# Reading a nanobody interface on an OmpA-like domain

The surface covered by this nanobody combines an exposed β-strand with the side of a neighbouring helix, mixing hydrophobic and polar side chains. It belongs to an OmpA-like domain-containing protein from Alteromonas mediterranea. All structures and changes in binding described here are predictions, and none has been measured.

Target: MREQFLLDVKFAHDKATITSEYLPQAKQLTDILRQDEELSITIEGHTSLIGSEAYNLDLSQRRANAVRELLITRYGINPSRITAVGYGEQQPIAHDGTPEAQKVNRRVVALIYYYPKK

Starting nanobody: QVQLVESGGGLVQPGGSLRLSCAASGFTSPIHVMAWFRQAPGKEREGVSWLFVRINIRTYVDSVKDRFTISRHNANNTVYLQMNMLKPEDTAIYYCAAQEESLLSIYARNYKYWGQGTQVTVSS

Co-folded model of the target and the binder:
């Protein structure tokens, strides 16, 4: 079973560097992970539909990797608890071509996996 | 009709405590996230505390961590915010928010359901 945490992280053009203004969100996710050592997460990177599919797939993977490395190196989360996956433009949640839809599709989401208790 | 009703606000001296309540009713689907936001005069509404209801996992904005505790009464859809060691900068209208989808966002724009707010004033 899973819960979702939205990481509304903005990256500079063609960059996967996380600026300090987004550290509070990473810290909150870290605090969640520390509450239950059985939790694991997948960091999912997503892009707008602008650009090639291959480019967006690579960019989203690099952005997801940057979040994973931040959690490991700055906040000390065990690497075995964190997977990073880029989906590029392949999983849009808004389907019209407006700038607002493209902004919604540009996202990083942490999927928090837990084992349901009976 | 979906309703969120906050209560428990008031005037308190610095260092004091308050307990806010948010009673949720009228939901036809399970609530997955409940949250507290606040808005000080002249400022934007900011997140304070969040709860993943199904897994009872909590997170807080850094400025209130270790002073505020979000909790939930299992028998109903009532969420509490215990506010200890209150400071003048905690003065704000406090709003309860809820999300039926299993998606926690720290930003107000991502929440569909809101209460009307309860005033908290911390003044010497």
């Amino acid at each position: 079973m899973r819960e979702q945490f939205l990481l509304d992280v903005k990256f500079a053009h063609d960059k996967a560097t996380i600026t300090s203004e987004y550290l509070p969100q990473a810290k909150q996710l870290t605090d969640i992970l520390r509450q239950d050592e059985e939790l694991s997460i997948t960091i999912e990177g997503h892009t707008s539909l602008i650009g090639s599919e291959a480019y967006n797939l690579d960019l989203s993977q690099r952005r997801a990797n940057a979040v994973r490395e931040l959690l490991i190196t700055r906040y000390g989360i065990n690497p075995s608890r964190i997977t990073a996956v880029g989906y590029g433009e392949q999983q849009p949640i808004a389907h019209d071509g407006t700038p607002e839809a493209q902004k919604v599709n540009r996202r990083v989401v942490a999927l928090i996996y837990y084992y349901p208790k009976k | 009709q979906v309703q969120l009703v906050e209560s428990g606000g008031g005037l308190v001296q610095p260092g004091g405590s308050l307990r806010l309540s948010c009673a949720a009713s009228g939901f036809t689907s399970p609530i997955h996230v409940m949250a507290w936001f606040r808005q000080a005069p002249g400022k934007e509404r900011e997140g304070v505390s969040w709860l993943f209801v199904r897994i009872n996992i909590r997170t807080y904005v850094d400025s209130v961590k270790d002073r505020f505790t979000i909790s939930r009464h299992n028998a109903n859809n009532t969420v509490y915010l215990q506010m200890n060691m209150l400071k003048p900068e905690d003065t704000a209208i406090y709003y309860c928010a809820a999300q039926e989808e299993s998606l926690l966002s720290i930003y107000a724009r991502n929440y569909k359901y809101w209460g009307q707010g309860t005033q908290v004033t911390v003044s010497s």

Residues are numbered sequentially along each chain, with no antibody numbering scheme. The binder's CDR3 runs beside target strand residues E3 to L6, while CDR2 and the adjoining framework reach the helix around Q28. Each trial makes a replacement in the parent sequence, the best design so far, and is compared with it.

## Trial 1: L104->F

In CDR3, L104 packs against target F5 and forms backbone hydrogen bonds with target Q4 and L6. What does phenylalanine do here?

The modelled interface holds level. F104 makes the same contacts, so the ring appears to add little, and the parent sequence stays.

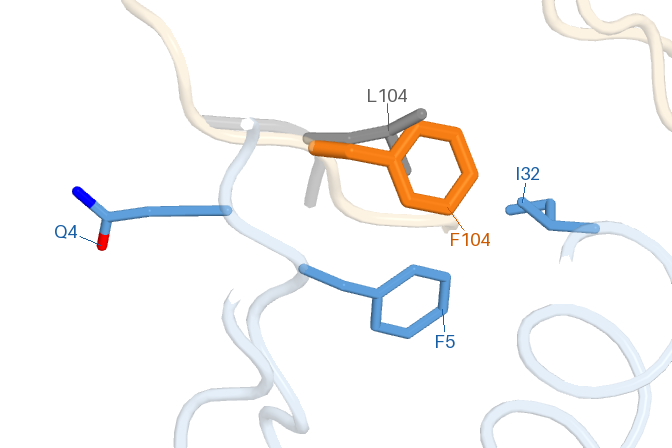
L104->F near target Q4, F5 and I32, with the old side chain gray, the new one orange and target residues blue. Each close-up shows one of several predicted models, with close polar atoms joined by dashes; some don't hold up in repeat predictions, and the text doesn't count them.

## Trial 2: T59->R

T59 in CDR2 hydrogen-bonds to Q28 and rests against I32 on the target helix. How does arginine fare?

The modelled interface deteriorates sharply, and the replacement is dropped. No reliable pose emerges, so contacts cannot explain the result, though a long side chain may be hard to fit here.

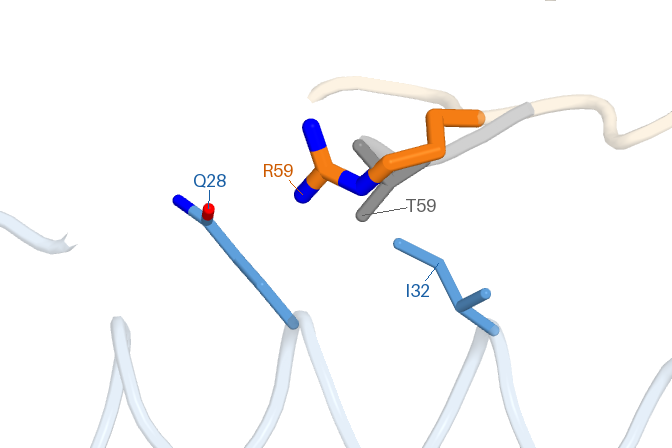
T59->R beside target Q28 and I32.

## Trial 3: R109->Y

The binder's R109, in CDR3, forms a salt bridge with target D8. What happens with uncharged tyrosine?

Little changes in the modelled interface, and arginine stays. Y109 hydrogen-bonds to D8, suggesting that a neutral donor can stand in for the charge.

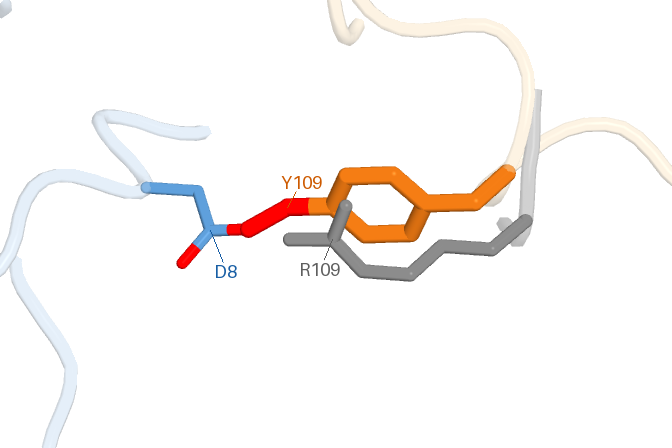
R109->Y beside target D8.

## Trial 4: L103->F

L103 in CDR3 lies against Q4 and L6 of the target strand. What is the effect of an aromatic ring?

The modelled interface is about as good as before, so leucine remains. F103 touches the same two residues, apparently fitting without adding useful packing.

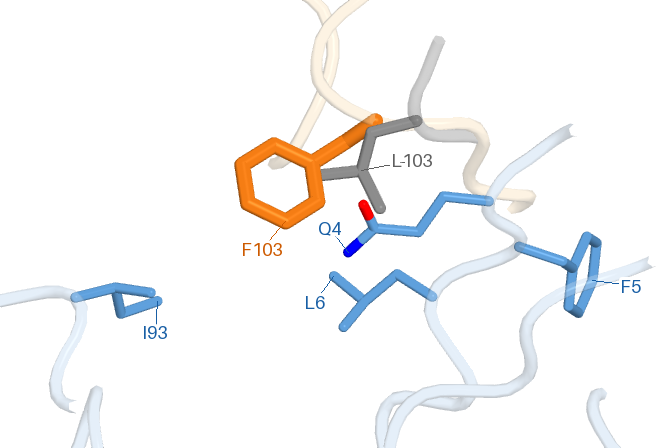
L103->F with target Q4, F5, L6 and I93.

## Trial 5: F52->S

F52 in CDR2 packs against target E3, Q4 and I112. How does small, polar serine compare?

The modelled interface deteriorates, and F52 is retained. S52 hydrogen-bonds to E3 but gives up the packing, and the binder's T59 loses its bond to target Q28. One polar contact probably cannot make up for the missing hydrophobic bulk.

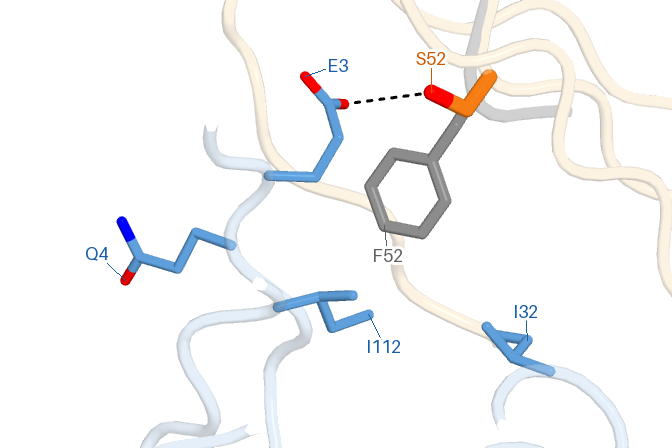
F52->S with target E3, Q4, I32 and I112.

## Trial 6: S105->L

S105 in CDR3 touches target L6. What follows from placing leucine there?

The modelled interface is essentially unchanged, and serine stays. L105 makes no lasting contact with the target, so its extra hydrophobic surface seems to go unused.

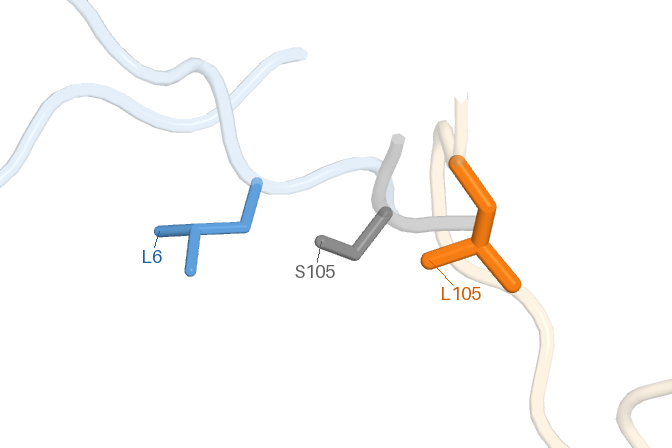
S105->L near target L6.

## Trial 7: T59->W

Binder T59 sits against the target helix at Q28 and I32. What does tryptophan make of this site?

With it, the modelled interface deteriorates, so threonine is kept. W59 packs on Q28 and hydrogen-bonds to target D31, but the threonine's bond to Q28 is gone. Binder W50 also loses Q28, and binder R54 its salt bridge with target E3. The large ring may be shifting CDR2.

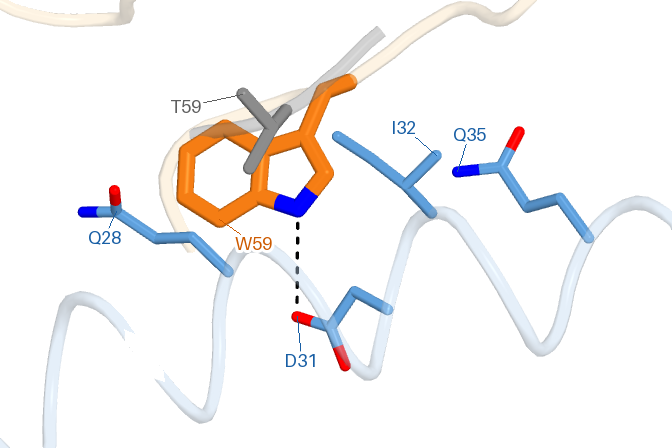
T59->W with target Q28, D31, I32 and Q35.

## Trial 8: F52->I

The binder's F52 ring meets target E3, Q4 and I112. How does branched, hydrophobic isoleucine perform?

The modelled interface neither improves nor deteriorates appreciably, and F52 stays. I52 packs only against E3, which binder S102 now touches too. In this parent sequence, hydrophobic bulk seems sufficient without a ring.

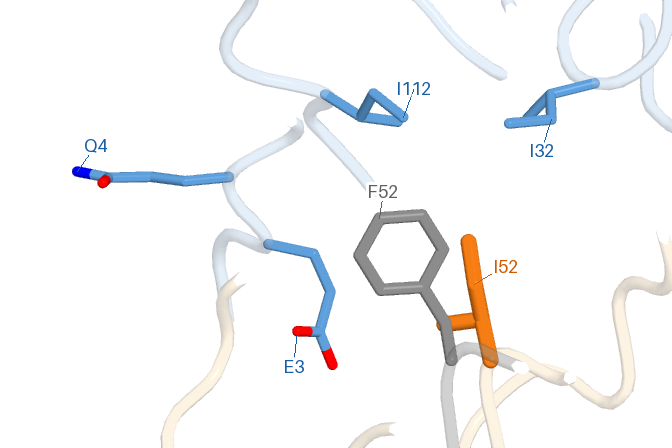
F52->I with target E3, Q4, I32 and I112.

## Trial 9: L104->W

Binder L104 pairs its backbone with target Q4 and L6, while its side chain touches F5. What does tryptophan change?

The modelled interface improves, and this design becomes the parent sequence. W104 keeps the backbone bonds, packs against target E3, F5, I32 and I112, and hydrogen-bonds to E3. Indole offers a broader surface than leucine or phenylalanine, plus an NH donor, which probably explains the gain. Nearby, binder F52 moves its contact to I32, and T59 no longer touches that residue.

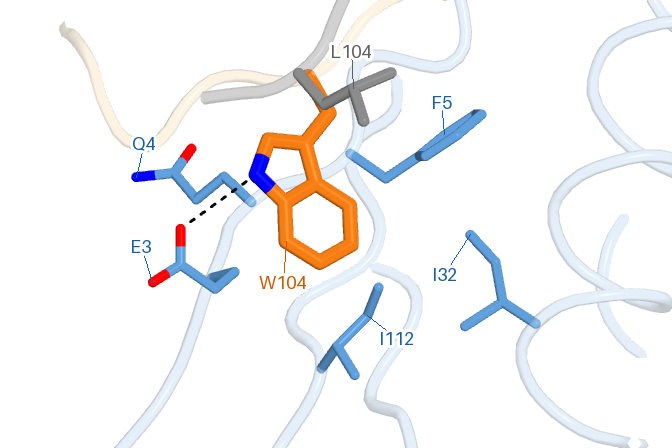
L104->W with target E3, Q4, F5, I32 and I112.

## Trial 10: T59->Y

With W104 in place, binder T59 still hydrogen-bonds to target Q28. How does tyrosine compare?

The modelled interface deteriorates, and the parent sequence stands. Y59 packs against target Q28 and D31, but the hydrogen bond disappears, as do the contacts of binder W50 and Y60 with Q28. All three larger residues tried here fare worse, suggesting limited room beside the helix.

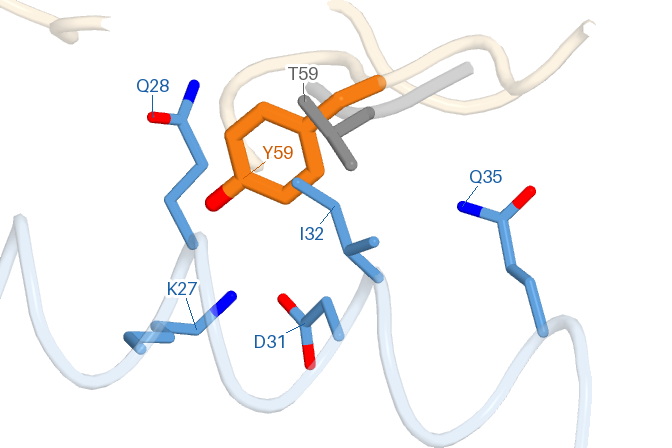
T59->Y with target K27, Q28, D31, I32 and Q35.

## Trial 11: F52->L

Binder F52 now rests on target I32. What happens when leucine takes its place?

Here the modelled interface deteriorates, so F52 remains. L52 touches target F5 and I32, but binder W104 loses its hold on target E3 and I112. The phenyl ring may help position the tryptophan, a role it did not have when isoleucine was tried.

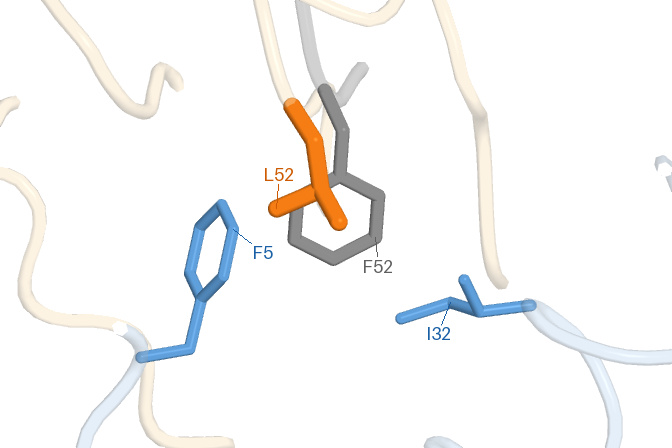
F52->L beside target F5 and I32.

## Trial 12: N110->R

N110 in CDR3 only grazes target L6. What does a longer, positive side chain bring?

The modelled interface stays about even, and asparagine is kept. R110 packs against L6 and forms a salt bridge with target D8, while binder Y60 loses its backbone bond to target Q28. The changes may offset each other, and D8 already has a partner in binder R109.

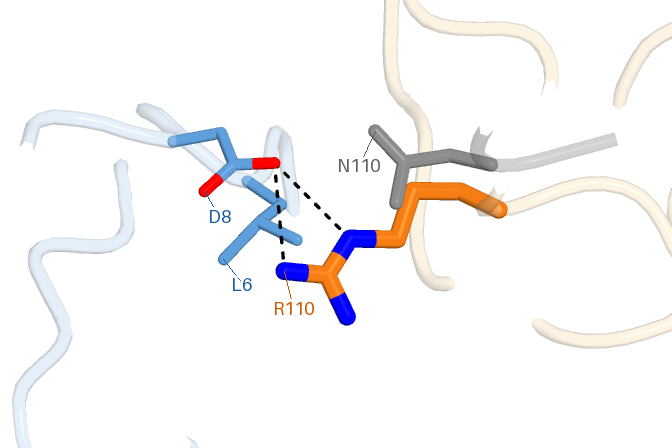
N110->R beside target L6 and D8.

## Trial 13: F52->M

The target contact of binder F52 is I32. How does flexible methionine fare in its place?

The modelled interface deteriorates, and the replacement is discarded. M52 packs against target E3 and I32, yet binder W104 again loses E3 and I112. This repeats the leucine pattern, supporting the inference that F52 helps seat W104.

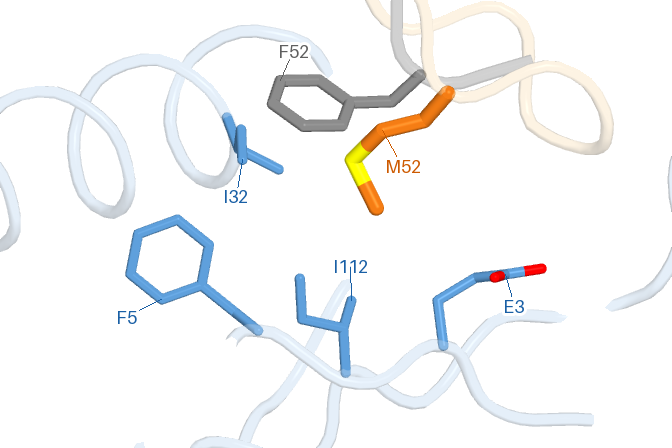
F52->M with target E3, F5, I32 and I112.

## Trial 14: Y107->D

Y107 in CDR3 leans on Q25 of the target helix. What is the effect of aspartate?

The result is a modelled interface that deteriorates, so tyrosine stays. D107 finds no stable partner, and binder W104 loses contact with target I112. A negative charge may be unwelcome near target D8 and E21.

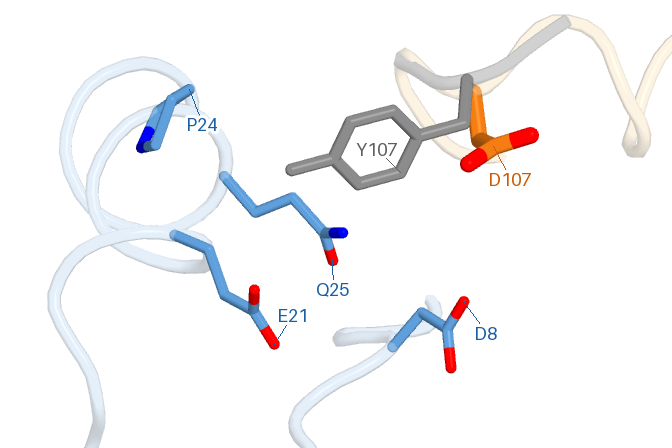
Y107->D with target D8, E21, P24 and Q25.

## Trial 15: I106->D

I106 in CDR3 packs between strand and helix, against target F5, P24, Q25 and Q28. How does aspartate behave here?

The modelled interface deteriorates, leaving I106 in place. D106 hydrogen-bonds to and packs against Q25 alone, and binder W104 loses its bonds to target E3 and L6. Losing hydrophobic packing beside F5 probably loosens the loop.

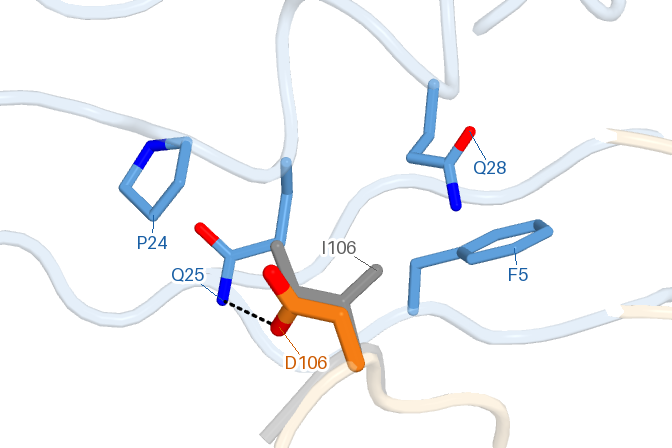
I106->D with target F5, P24, Q25 and Q28.

## Trial 16: Y107->N

Binder Y107 packs against target Q25. What happens with the neutral amide of asparagine?

The modelled interface improves, and N107 joins W104 in the parent sequence. It hydrogen-bonds to both target D8 and Q25, though binder I106 loses contact with target P24. Asparagine is about the size of aspartate but can donate hydrogen bonds and carries no charge, which likely explains their opposite outcomes.

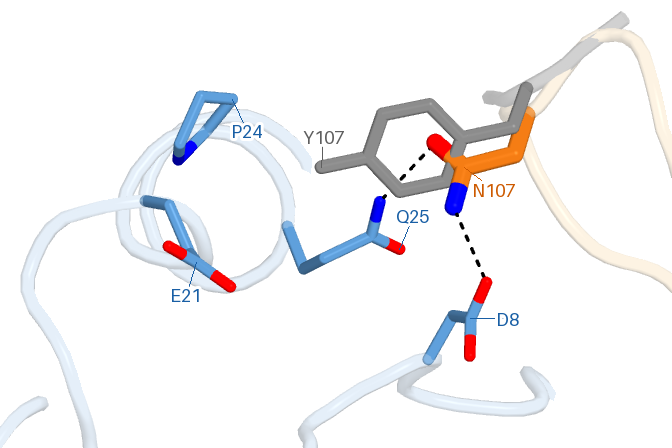
Y107->N with target D8, E21, P24 and Q25.

## Trial 17: I106->A

Binder I106 now lies against target F5, Q25 and Q28. What does shortening it to alanine do?

The modelled interface deteriorates substantially, and isoleucine is retained. A106 only brushes F5 and Q28, while binder N107 loses its bond to Q25 and Y60 its bond to Q28. Together with the aspartate result, this suggests that the site needs a sizeable hydrophobic side chain.

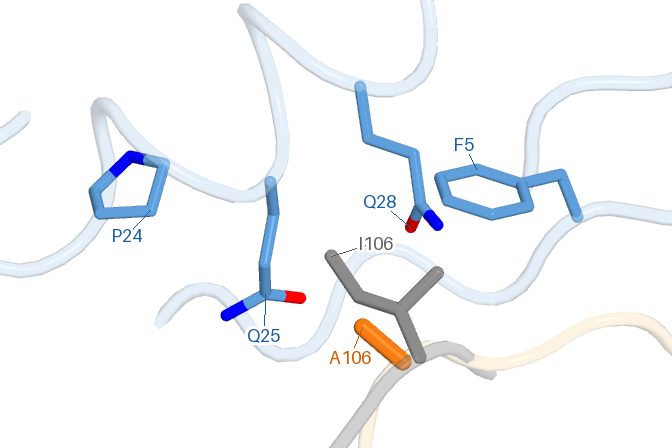
I106->A with target F5, P24, Q25 and Q28.

## Trial 18: L103->I

Binder L103 now packs against target Q4, L6 and V109. How does its isomer compare?

The modelled interface deteriorates by a wide margin, so leucine stays. I103 keeps Q4 and L6 but misses V109, and binder N107 loses its bond to target Q25. Branching next to the backbone, absent in both leucine and phenylalanine, may fit poorly, although these contacts hardly explain so large a drop.

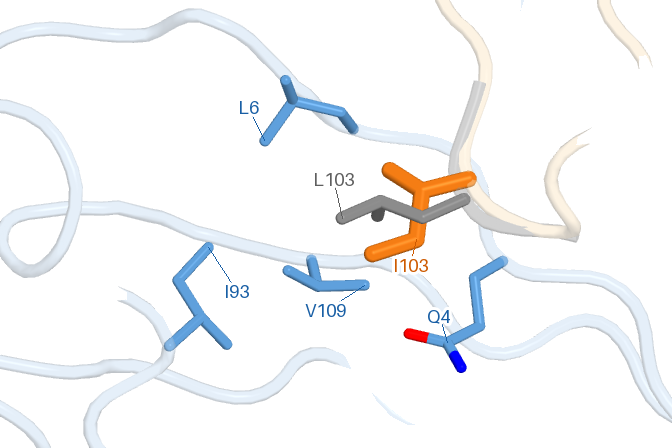
L103->I with target Q4, L6, I93 and V109.

## The resulting design

The best design carries L104->W + Y107->N. Its modelled interface improves greatly on the starting one, and its pose is predicted with confidence.

Final nanobody: QVQLVESGGGLVQPGGSLRLSCAASGFTSPIHVMAWFRQAPGKEREGVSWLFVRINIRTYVDSVKDRFTISRHNANNTVYLQMNMLKPEDTAIYYCAAQEESLWSINARNYKYWGQGTQVTVSS

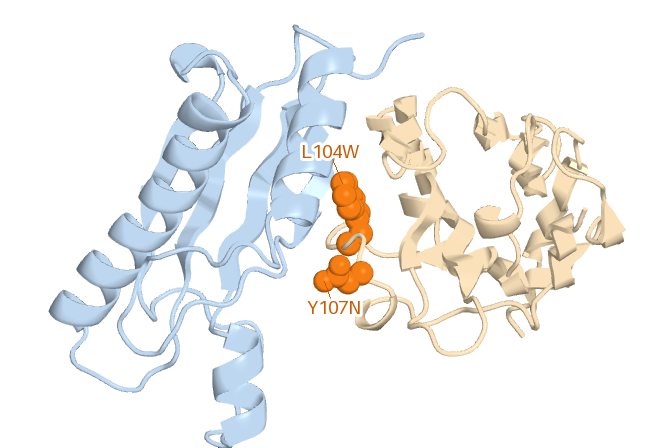
The final complex, with the target pale blue, the binder pale orange and side chains that differ from the start as orange spheres.

## What this target wants from a binder

The predictions favor a CDR3 whose backbone, at positions 102 and 104, pairs with target Q4 and L6. Tryptophan at binder 104 covers target F5 and I112 and bonds to E3, apparently supported by phenylalanine at 52. On either side, leucine suits 103 and isoleucine 106, while asparagine at 107 links target D8 and Q25.

Along the helix, the predictions favor small, polar threonine at binder 59, bonded to target Q28. Framework D62 and K65 form salt bridges with target K27 and D31, though neither was varied.

They disfavor large residues at binder 59, aspartate at 106 or 107, alanine at 106, isoleucine at 103, serine at 52 and, with W104 present, leucine or methionine at 52. Binder positions 105, 109 and 110 each tolerate the one replacement tried, without a predicted gain.